# Fitting a Nanobody to an Hpt Domain

An exposed phenylalanine marks this site, its ring projecting from a helical surface that mixes hydrophobic and basic side chains. The target is an Hpt domain-containing protein from Enterobacterales, and the binder is a nanobody. All structures and binding outcomes here are computed predictions, not laboratory measurements.

Target sequence: MSDPSFFQRFYVALEAYLQQAETEVRNGNLSAACKIAHKMLGLCQLFGTAEQTALCEQAENSQSLPNLRMILGDLRKMLTDNKSDRQ

Starting nanobody: EVQLVESGGGLVQPGGSLRLSCAASGYTVSDLWHGWYRQAPGKGREFVAAIDPDGGTRYADSVKGRFTISRDNSKNTVYLQMNSLRAEDTAVYYCAALDLDGFGRIYWGQGTQVTVSS

Backbone model:
């Protein structure tokens, strides 16, 4: 098993930003949500999978709330699946 | 101004060791996430090792047991100890830092060449 504290902190941080981005989408704040997605992209570019990185890149470049909501949903599903596999 | 300066690269025989240093300035090394990456000619940049603000570490499978990432807060420096080097470890090695409190900005060093050859 990898060092669980690094892996745990990475997913805690990514989950926290995802939740913030979801909140901004619910509030209609596209620009704020995209800025949060940019922070998620930095985490994923350095420490995530290629799939996580691709979704974060799509999210930060979204030009509509419906599209961003869909991409964040895909990210949430991916993170939920990863946490289940690691437990 | 954030700066990362790598040093410690060089030419080494297979089985040898090198210690890379990443001297950080403009921030406190324990506040940011750090990683080492490498790029061989004609290939994409590849993750090697990472250390988080609390000292947790992660390694690529290809380097586990041979490489160790660490940091010395008193010198504001991140290290990569590379043991049992192989020809496949030949690459330019880059230090990176992630500033989440900023705008999620990634800072990169200029790179240091490691060549493993007989």
């Amino acid at each position: 098993m990898s060092d669980p504290s690094f892996f745990q902190r990475f997913y805690v941080a990514l989950e926290a930003y995802l939740q913030q981005a979801e909140t901004e989408v619910r509030n209609g704040n596209l620009s704020a949500a995209c800025k949060i997605a940019h922070k998620m992209l930095g985490l994923c570019q350095l420490f995530g999978t290629a799939e996580q990185t691709a979704l974060c890149e799509q999210a930060e470049n979204s030009q509509s709330l419906p599209n961003l909501r869909m991409i964040l949903g895909d990210l949430r599903k991916m993170l939920t699946d990863n946490k289940s596999d690691r437990q | 101004e954030v700066q990362l300066v790598e040093s410690g690269g060089g030419l080494v025989q297979p089985g040898g060791s090198l210690r890379l240093s990443c001297a950080a300035s403009g921030y406190t090394v324990s506040d940011l996430w750090h990683g080492w990456y490498r790029q061989a000619p004609g290939k994409g940049r590849e993750f090697v090792a990472a250390i988080d603000p609390d000292g947790g570490t992660r390694y690529a499978d290809s380097v586990k047991g041979r490489f160790t990432i660490s940091r010395d807060n008193s010198k504001n420096t991140v290290y990569l100890q590379m043991n049992s080097l192989r020809a496949e470890d030949t690459a330019v090695y880059y230090c990176a830092a992630l500033d989440l409190d900023g705008f999620g900005r990634i800072y990169w060093g200029q790179g240091t060449q490691v060549t493993v050859s007989s």

Numbering is sequential along each chain, without any antibody convention. That phenylalanine is the target's Phe6. The binder's Trp33, in CDR1, lies against it and against target Arg9, Phe10, Leu43 and Phe47. CDR2 also meets Phe6, while CDR3 and the framework cover the target's helix from Lys39 to Leu46.

Every mutation is in the binder. Each variant is built on, and compared with, the best design so far: the incumbent.

## 1. D52E/G104Y

Q: Asp52 in CDR2 rests on target Phe6 and forms a salt bridge with Arg9. Gly104 in CDR3 grazes target His38, Lys39 and Gly42. Does D52E/G104Y reduce predicted affinity?

A: Yes, sharply. No reliable pose emerges. Glutamate keeps the charge but may overreach, and tyrosine may not fit where glycine sat. Either could be responsible.

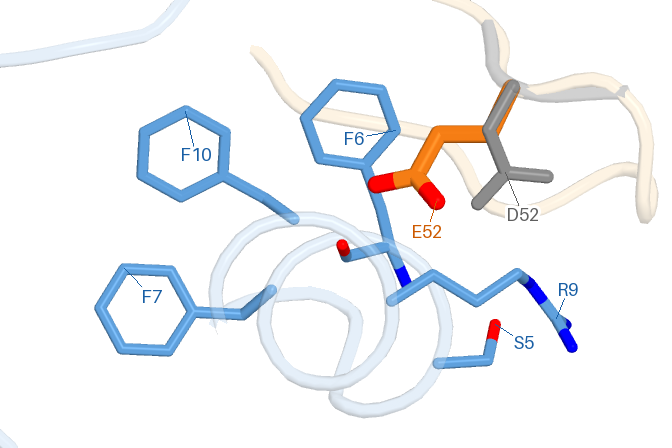
D52E near target Phe6 and Arg9, overlaid on the earlier pose, with the old side chain gray, the new one orange and target residues blue. Throughout, dashed lines are the polar contacts of just the one model drawn; only those that persist from model to model count as bonds in the text.

## 2. F103H/G104L

Q: Phe103 in CDR3, like Gly104, only brushes target His38 and Lys39. Does F103H/G104L sacrifice binding strength?

A: Yes, predicted strength falls, and the binder's placement becomes uncertain. Both variants so far replace Gly104, hinting that the loop needs glycine's flexibility, though neither isolates it.

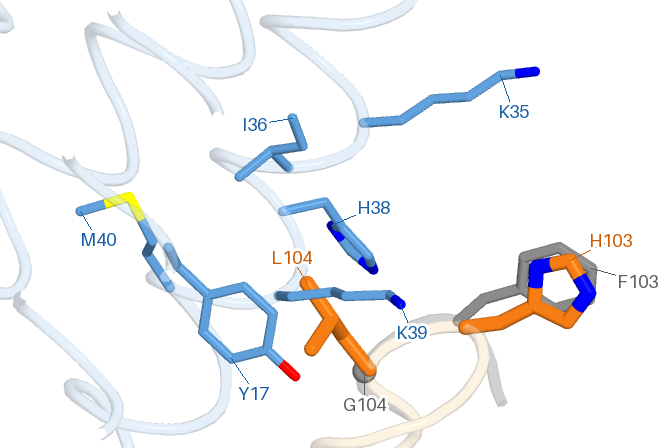
F103H and G104L near target His38 and Lys39, overlaid on the earlier pose.

## 3. H34M/L100I

Q: His34 in CDR1 skims target Phe47. Leu100 in CDR3 contacts target Tyr17 and Leu43, and its backbone hydrogen-bonds to Lys39. With H34M/L100I, would binding suffer?

A: Yes, it is expected to, and no dependable pose is found. Isoleucine branches nearer the backbone and may fit less well, but H34M could also contribute.

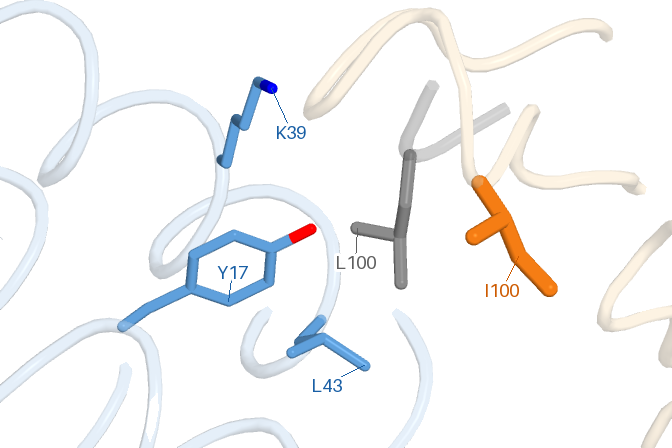
L100I near target Tyr17, Lys39 and Leu43, overlaid on the earlier pose.

## 4. D54G/G56S

Q: In CDR2, Asp54 forms a salt bridge with target Arg9, while Gly56 lightly touches target Asp3, Ser5 and Phe6. Is D54G/G56S an upgrade?

A: No, more of a predicted sidegrade, so the incumbent stays. Gly54 only grazes Arg9. Ser56 hydrogen-bonds to Asp3 and Arg9 and sits against Phe6, yet the pair brings no net gain.

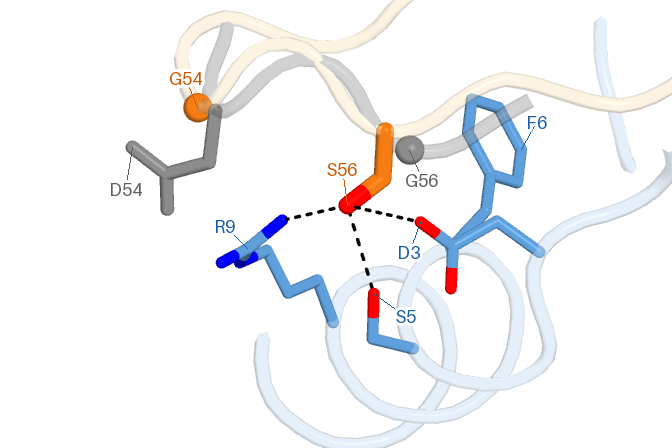
D54G and G56S with target Asp3, Ser5, Phe6 and Arg9.

## 5. D52R/L98V

Q: Asp52 pairs with target Arg9, and Leu98 in CDR3 covers target Gly42 and Leu43. How does D52R/L98V alter the interaction?

A: The modelled interaction is greatly diminished, with no credible pose. Arginine would face another positive charge, and the shorter valine may leave a gap over Gly42. The two effects cannot be separated.

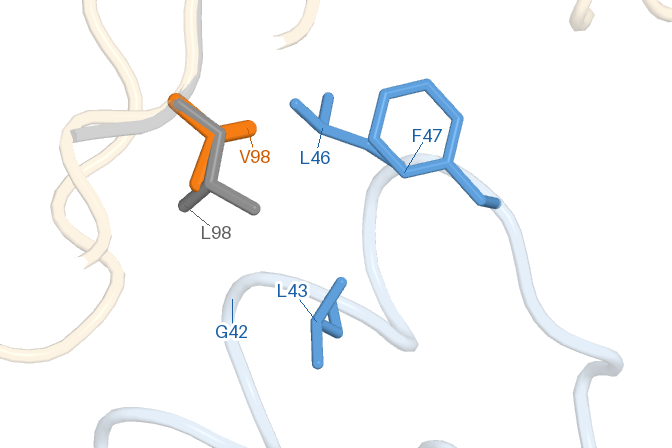
L98V near target Gly42 and Leu43, overlaid on the earlier pose.

## 6. G56K/L100P

Q: Gly56 sits lightly by target Phe6, and Leu100 meets target Tyr17, Leu43 and Lys39. Should we expect G56K/L100P to leave binding intact, or change it?

A: Expect a large change for the worse. The binder finds no settled position. Proline constrains a backbone that was hydrogen-bonding to Lys39, and lysine may crowd the CDR2 turn.

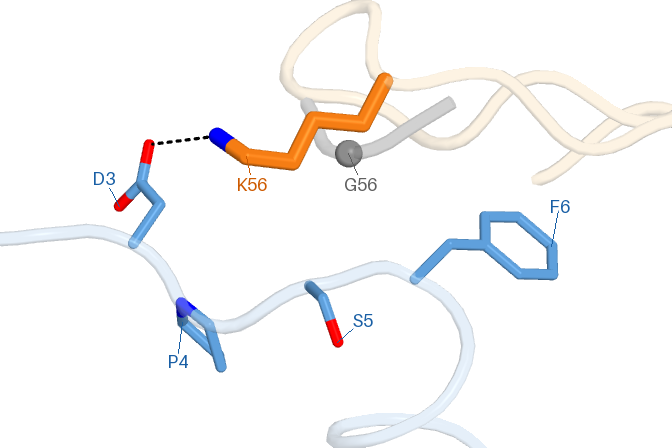
G56K near target Asp3, Ser5 and Phe6.

## 7. T57L

Q: Thr57 in CDR2 makes glancing contact with target Asp3 and Phe6. Does T57L reduce affinity?

A: No, predicted affinity is about level, and the incumbent stays. Leu57 merely brushes Phe6, so its extra hydrophobic surface probably goes unused.

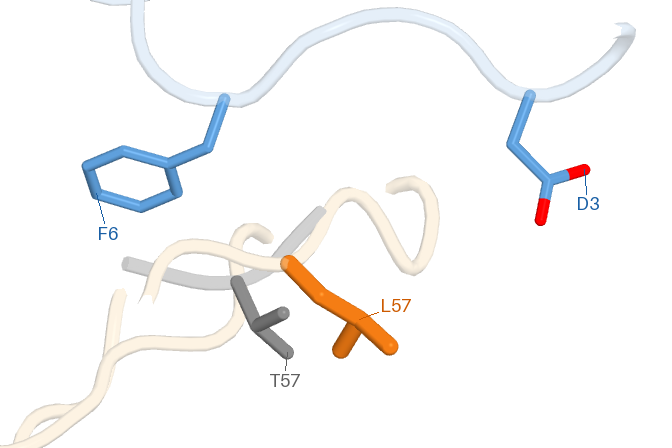
T57L beside target Asp3 and Phe6.

## 8. I106V

Q: Ile106 in CDR3 lies across target Gly42, Gln45 and Leu46. Does I106V sacrifice binding strength?

A: Yes, computed strength drops, and the pose becomes unreliable. Only a methyl group is gone. Because target Gly42 has no side chain, the binder probably needs isoleucine's full reach to fill the space.

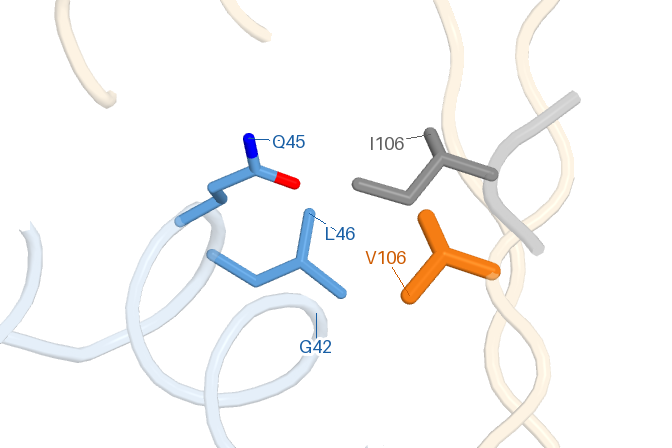
I106V with target Gly42, Gln45 and Leu46.

## 9. D54G

Q: Asp54 leans on target Arg9 and pairs with its charge. If D54G were made alone, would binding suffer?

A: No, predicted binding improves, and this becomes the incumbent. Gly54 scarcely reaches Arg9, so the contacts do not explain the gain. Perhaps glycine relaxes the turn while Asp52 satisfies the arginine. By comparison, G56S seems to have cancelled this benefit in variant 4, despite its hydrogen bonds.

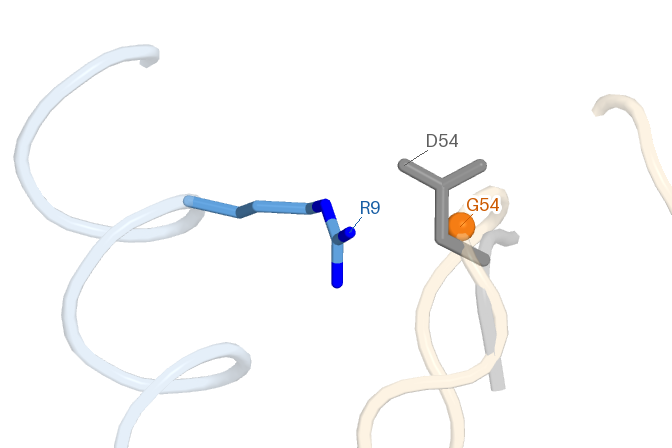
D54G beside target Arg9.

## 10. R58Y/F103S

Q: Arg58 in CDR2 contacts target Phe6 and Phe7 and hydrogen-bonds to the backbone of Phe47. Phe103 skims target His38 and Lys39. Is R58Y/F103S an upgrade?

A: No, a steep predicted downgrade, without a trustworthy pose. Tyrosine may be unable to reproduce arginine's backbone bond, though F103S could share the blame.

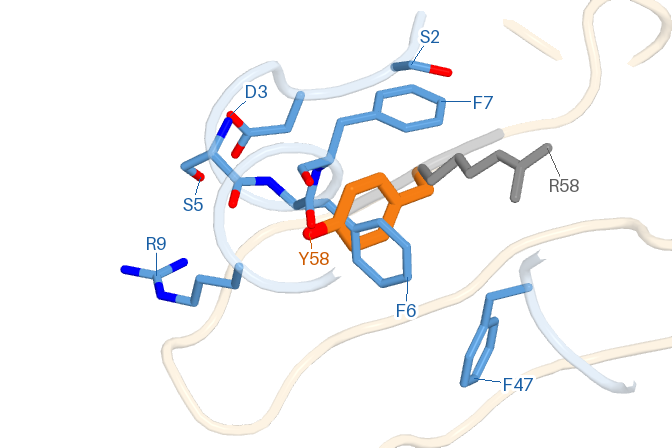
R58Y near target Phe6, Phe7 and Phe47, overlaid on the earlier pose.

## 11. D101R/I106G

Q: Asp101 in CDR3 has no stable target contact, while Ile106 covers target Gly42, Gln45 and Leu46. How does D101R/I106G alter the interaction?

A: It is predicted to weaken greatly, and the placement is uncertain. If trimming Ile106 hurts, removing its side chain plausibly hurts more. Arg101 may also be repelled by target Lys39.

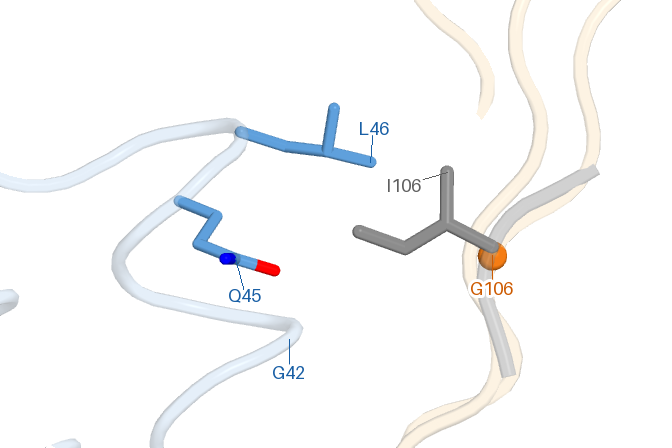
I106G near target Gly42, Gln45 and Leu46, overlaid on the earlier pose.

## 12. I51E/L98M

Q: Ile51 in CDR2 grazes target Phe6, and Leu98 rests on target Gly42 and Leu43. Should we expect I51E/L98M to leave binding intact, or change it?

A: The prediction is much worse, with no convincing pose. This isoleucine usually points into a nanobody's core, where a charge is costly. Methionine may also lack the shape that suits leucine here.

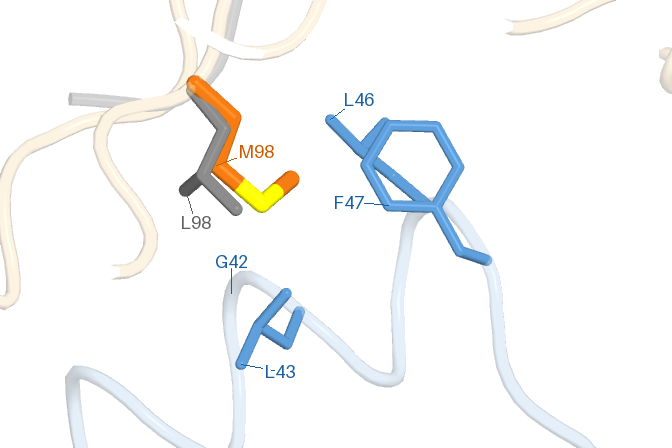
L98M near target Gly42 and Leu43, overlaid on the earlier pose.

## 13. I51T/L100F

Q: Ile51 is marginal to target Phe6, whereas Leu100 nestles among target Tyr17, Lys39 and Leu43. Does I51T/L100F reduce affinity?

A: Yes, predicted affinity falls steeply, and no pose is secure. Threonine may weaken the core, or the ring may be too bulky. Every Leu100 replacement so far has lost ground, always alongside another mutation.

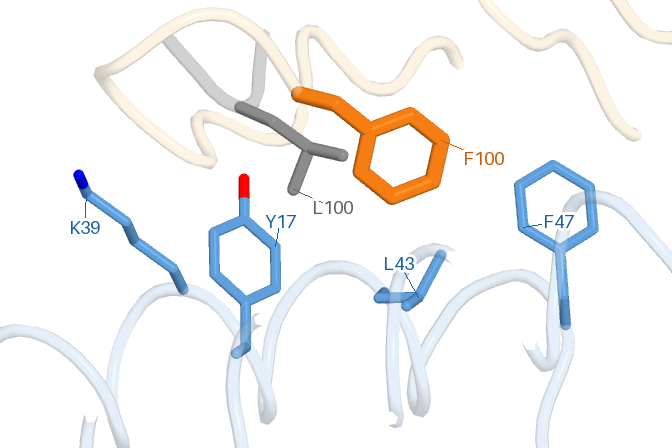
L100F with target Tyr17, Lys39, Leu43 and Phe47.

## 14. Y59M/F103E

Q: Tyr59 in CDR2 lies against target Met1, and Phe103 brushes target His38 and Lys39. Does Y59M/F103E sacrifice binding strength?

A: No, predicted strength improves, and both mutations join the incumbent. Met59 has no lasting target contact, and Glu103 still only brushes His38 and Lys39. Its negative charge may suit that basic patch, but no salt bridge appears, and neither mutation can claim the credit alone.

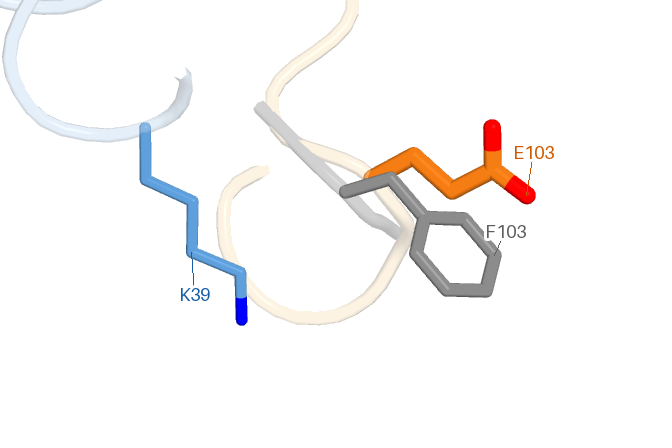
F103E near target Lys39.

## 15. G104D

Q: Gly104 lies just within reach of target His38, Lys39 and Gly42. If G104D were made, would binding suffer?

A: Yes, severely in the prediction. Asp104 holds no target contact, and the interface shifts. Binder Leu98 gains target Leu46 and Phe47, and binder Arg105 hydrogen-bonds to His38, but binder Trp33 loses Leu43. With tyrosine and leucine also in weaker variants, the loop probably depends on glycine's small size or flexibility.

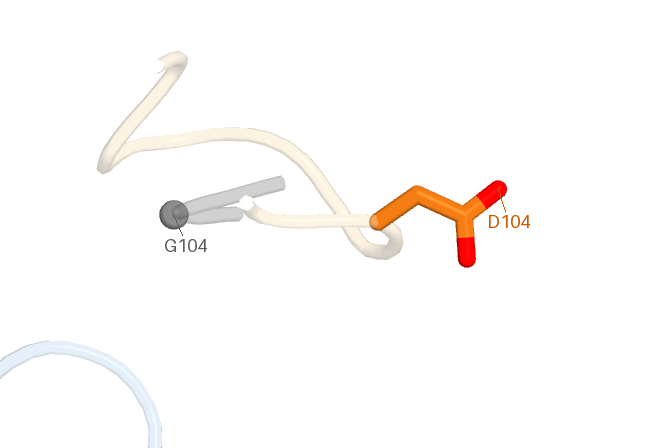
G104D, with the earlier binder overlaid on the new pose.

## 16. L32E/D101L

Q: Leu32 in CDR1 has no consistent target contact, and Asp101 now grazes target Lys39. Is L32E/D101L an upgrade?

A: Yes, a predicted upgrade, and the pair is carried forward. Neither new side chain settles against the target. However, the backbone of binder Gly102 gains a hydrogen bond to Lys39, while binder Ala96 loses target Leu46. A repositioned CDR3 may explain the gain, though either mutation could be the cause.

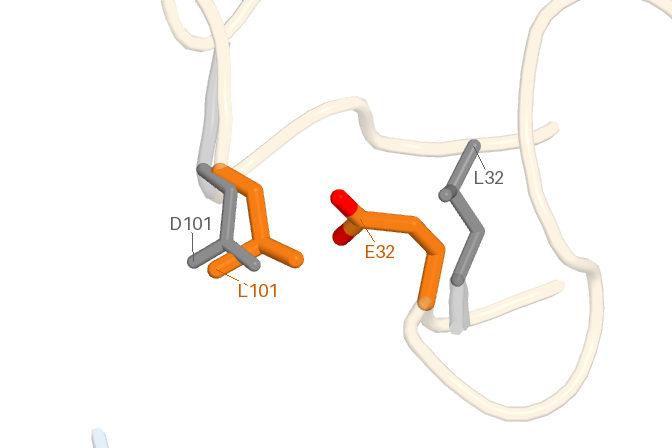
L32E and D101L, with no target residue close enough to draw.

## 17. W33M/D52S

Q: Trp33 spans target Phe6, Arg9, Phe10, Leu43 and Phe47, and Asp52 pairs with Arg9. How does W33M/D52S alter the interaction?

A: The computed interaction is much diminished, leaving no reliable pose. Methionine lacks tryptophan's broad ring, and serine cannot form a salt bridge. Both losses may matter.

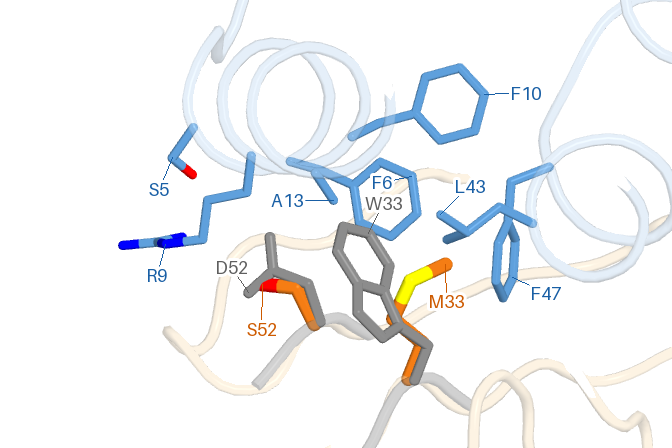
W33M and D52S near target Phe6, Arg9, Phe10 and Phe47, overlaid on the earlier pose.

## What this target wants

The best design is variant 16, carrying L32E/D54G/Y59M/D101L/F103E. It is predicted to bind far better than the start, with a confidently modelled interface.

Final nanobody: EVQLVESGGGLVQPGGSLRLSCAASGYTVSDEWHGWYRQAPGKGREFVAAIDPGGGTRMADSVKGRFTISRDNSKNTVYLQMNSLRAEDTAVYYCAALDLLGEGRIYWGQGTQVTVSS

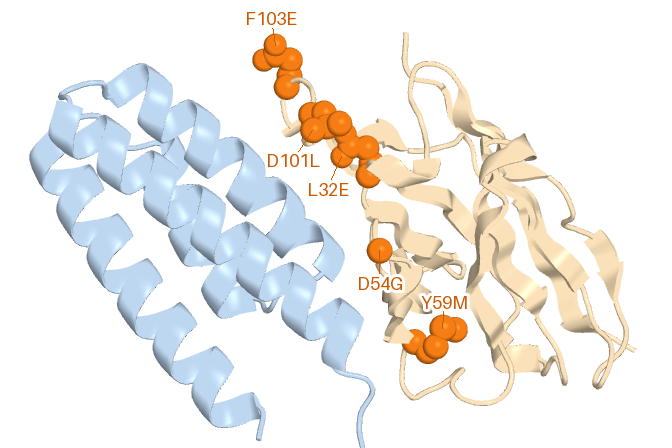
The final complex, with the target pale blue, the binder pale orange and mutated side chains as orange spheres.

The predictions favor keeping the binder's hydrophobic center. Trp33 supplies a broad ring, and Ala50 a small side chain, against target Phe6 and Phe47. Aliphatic Leu98, Leu100 and Ile106 cover the helix around target Gly42, while framework Tyr37 and Trp108 meet target Leu46.

Around that center, they favor a short acid, Asp52, facing target Arg9. Binder Tyr37 and Arg58 hydrogen-bond to the target's backbone, and the backbones of binder Leu100 and Gly102 hold target Lys39.

The predicted gains come at the edges, from glycine at binder position 54 and the pairs Y59M/F103E and L32E/D101L. Avoid shortening Ile106 or replacing Gly104, the clearest single-mutation warnings. Paired mutations also counsel against changing the binder's Trp33, Ile51, Asp52, Arg58, Leu98 or Leu100.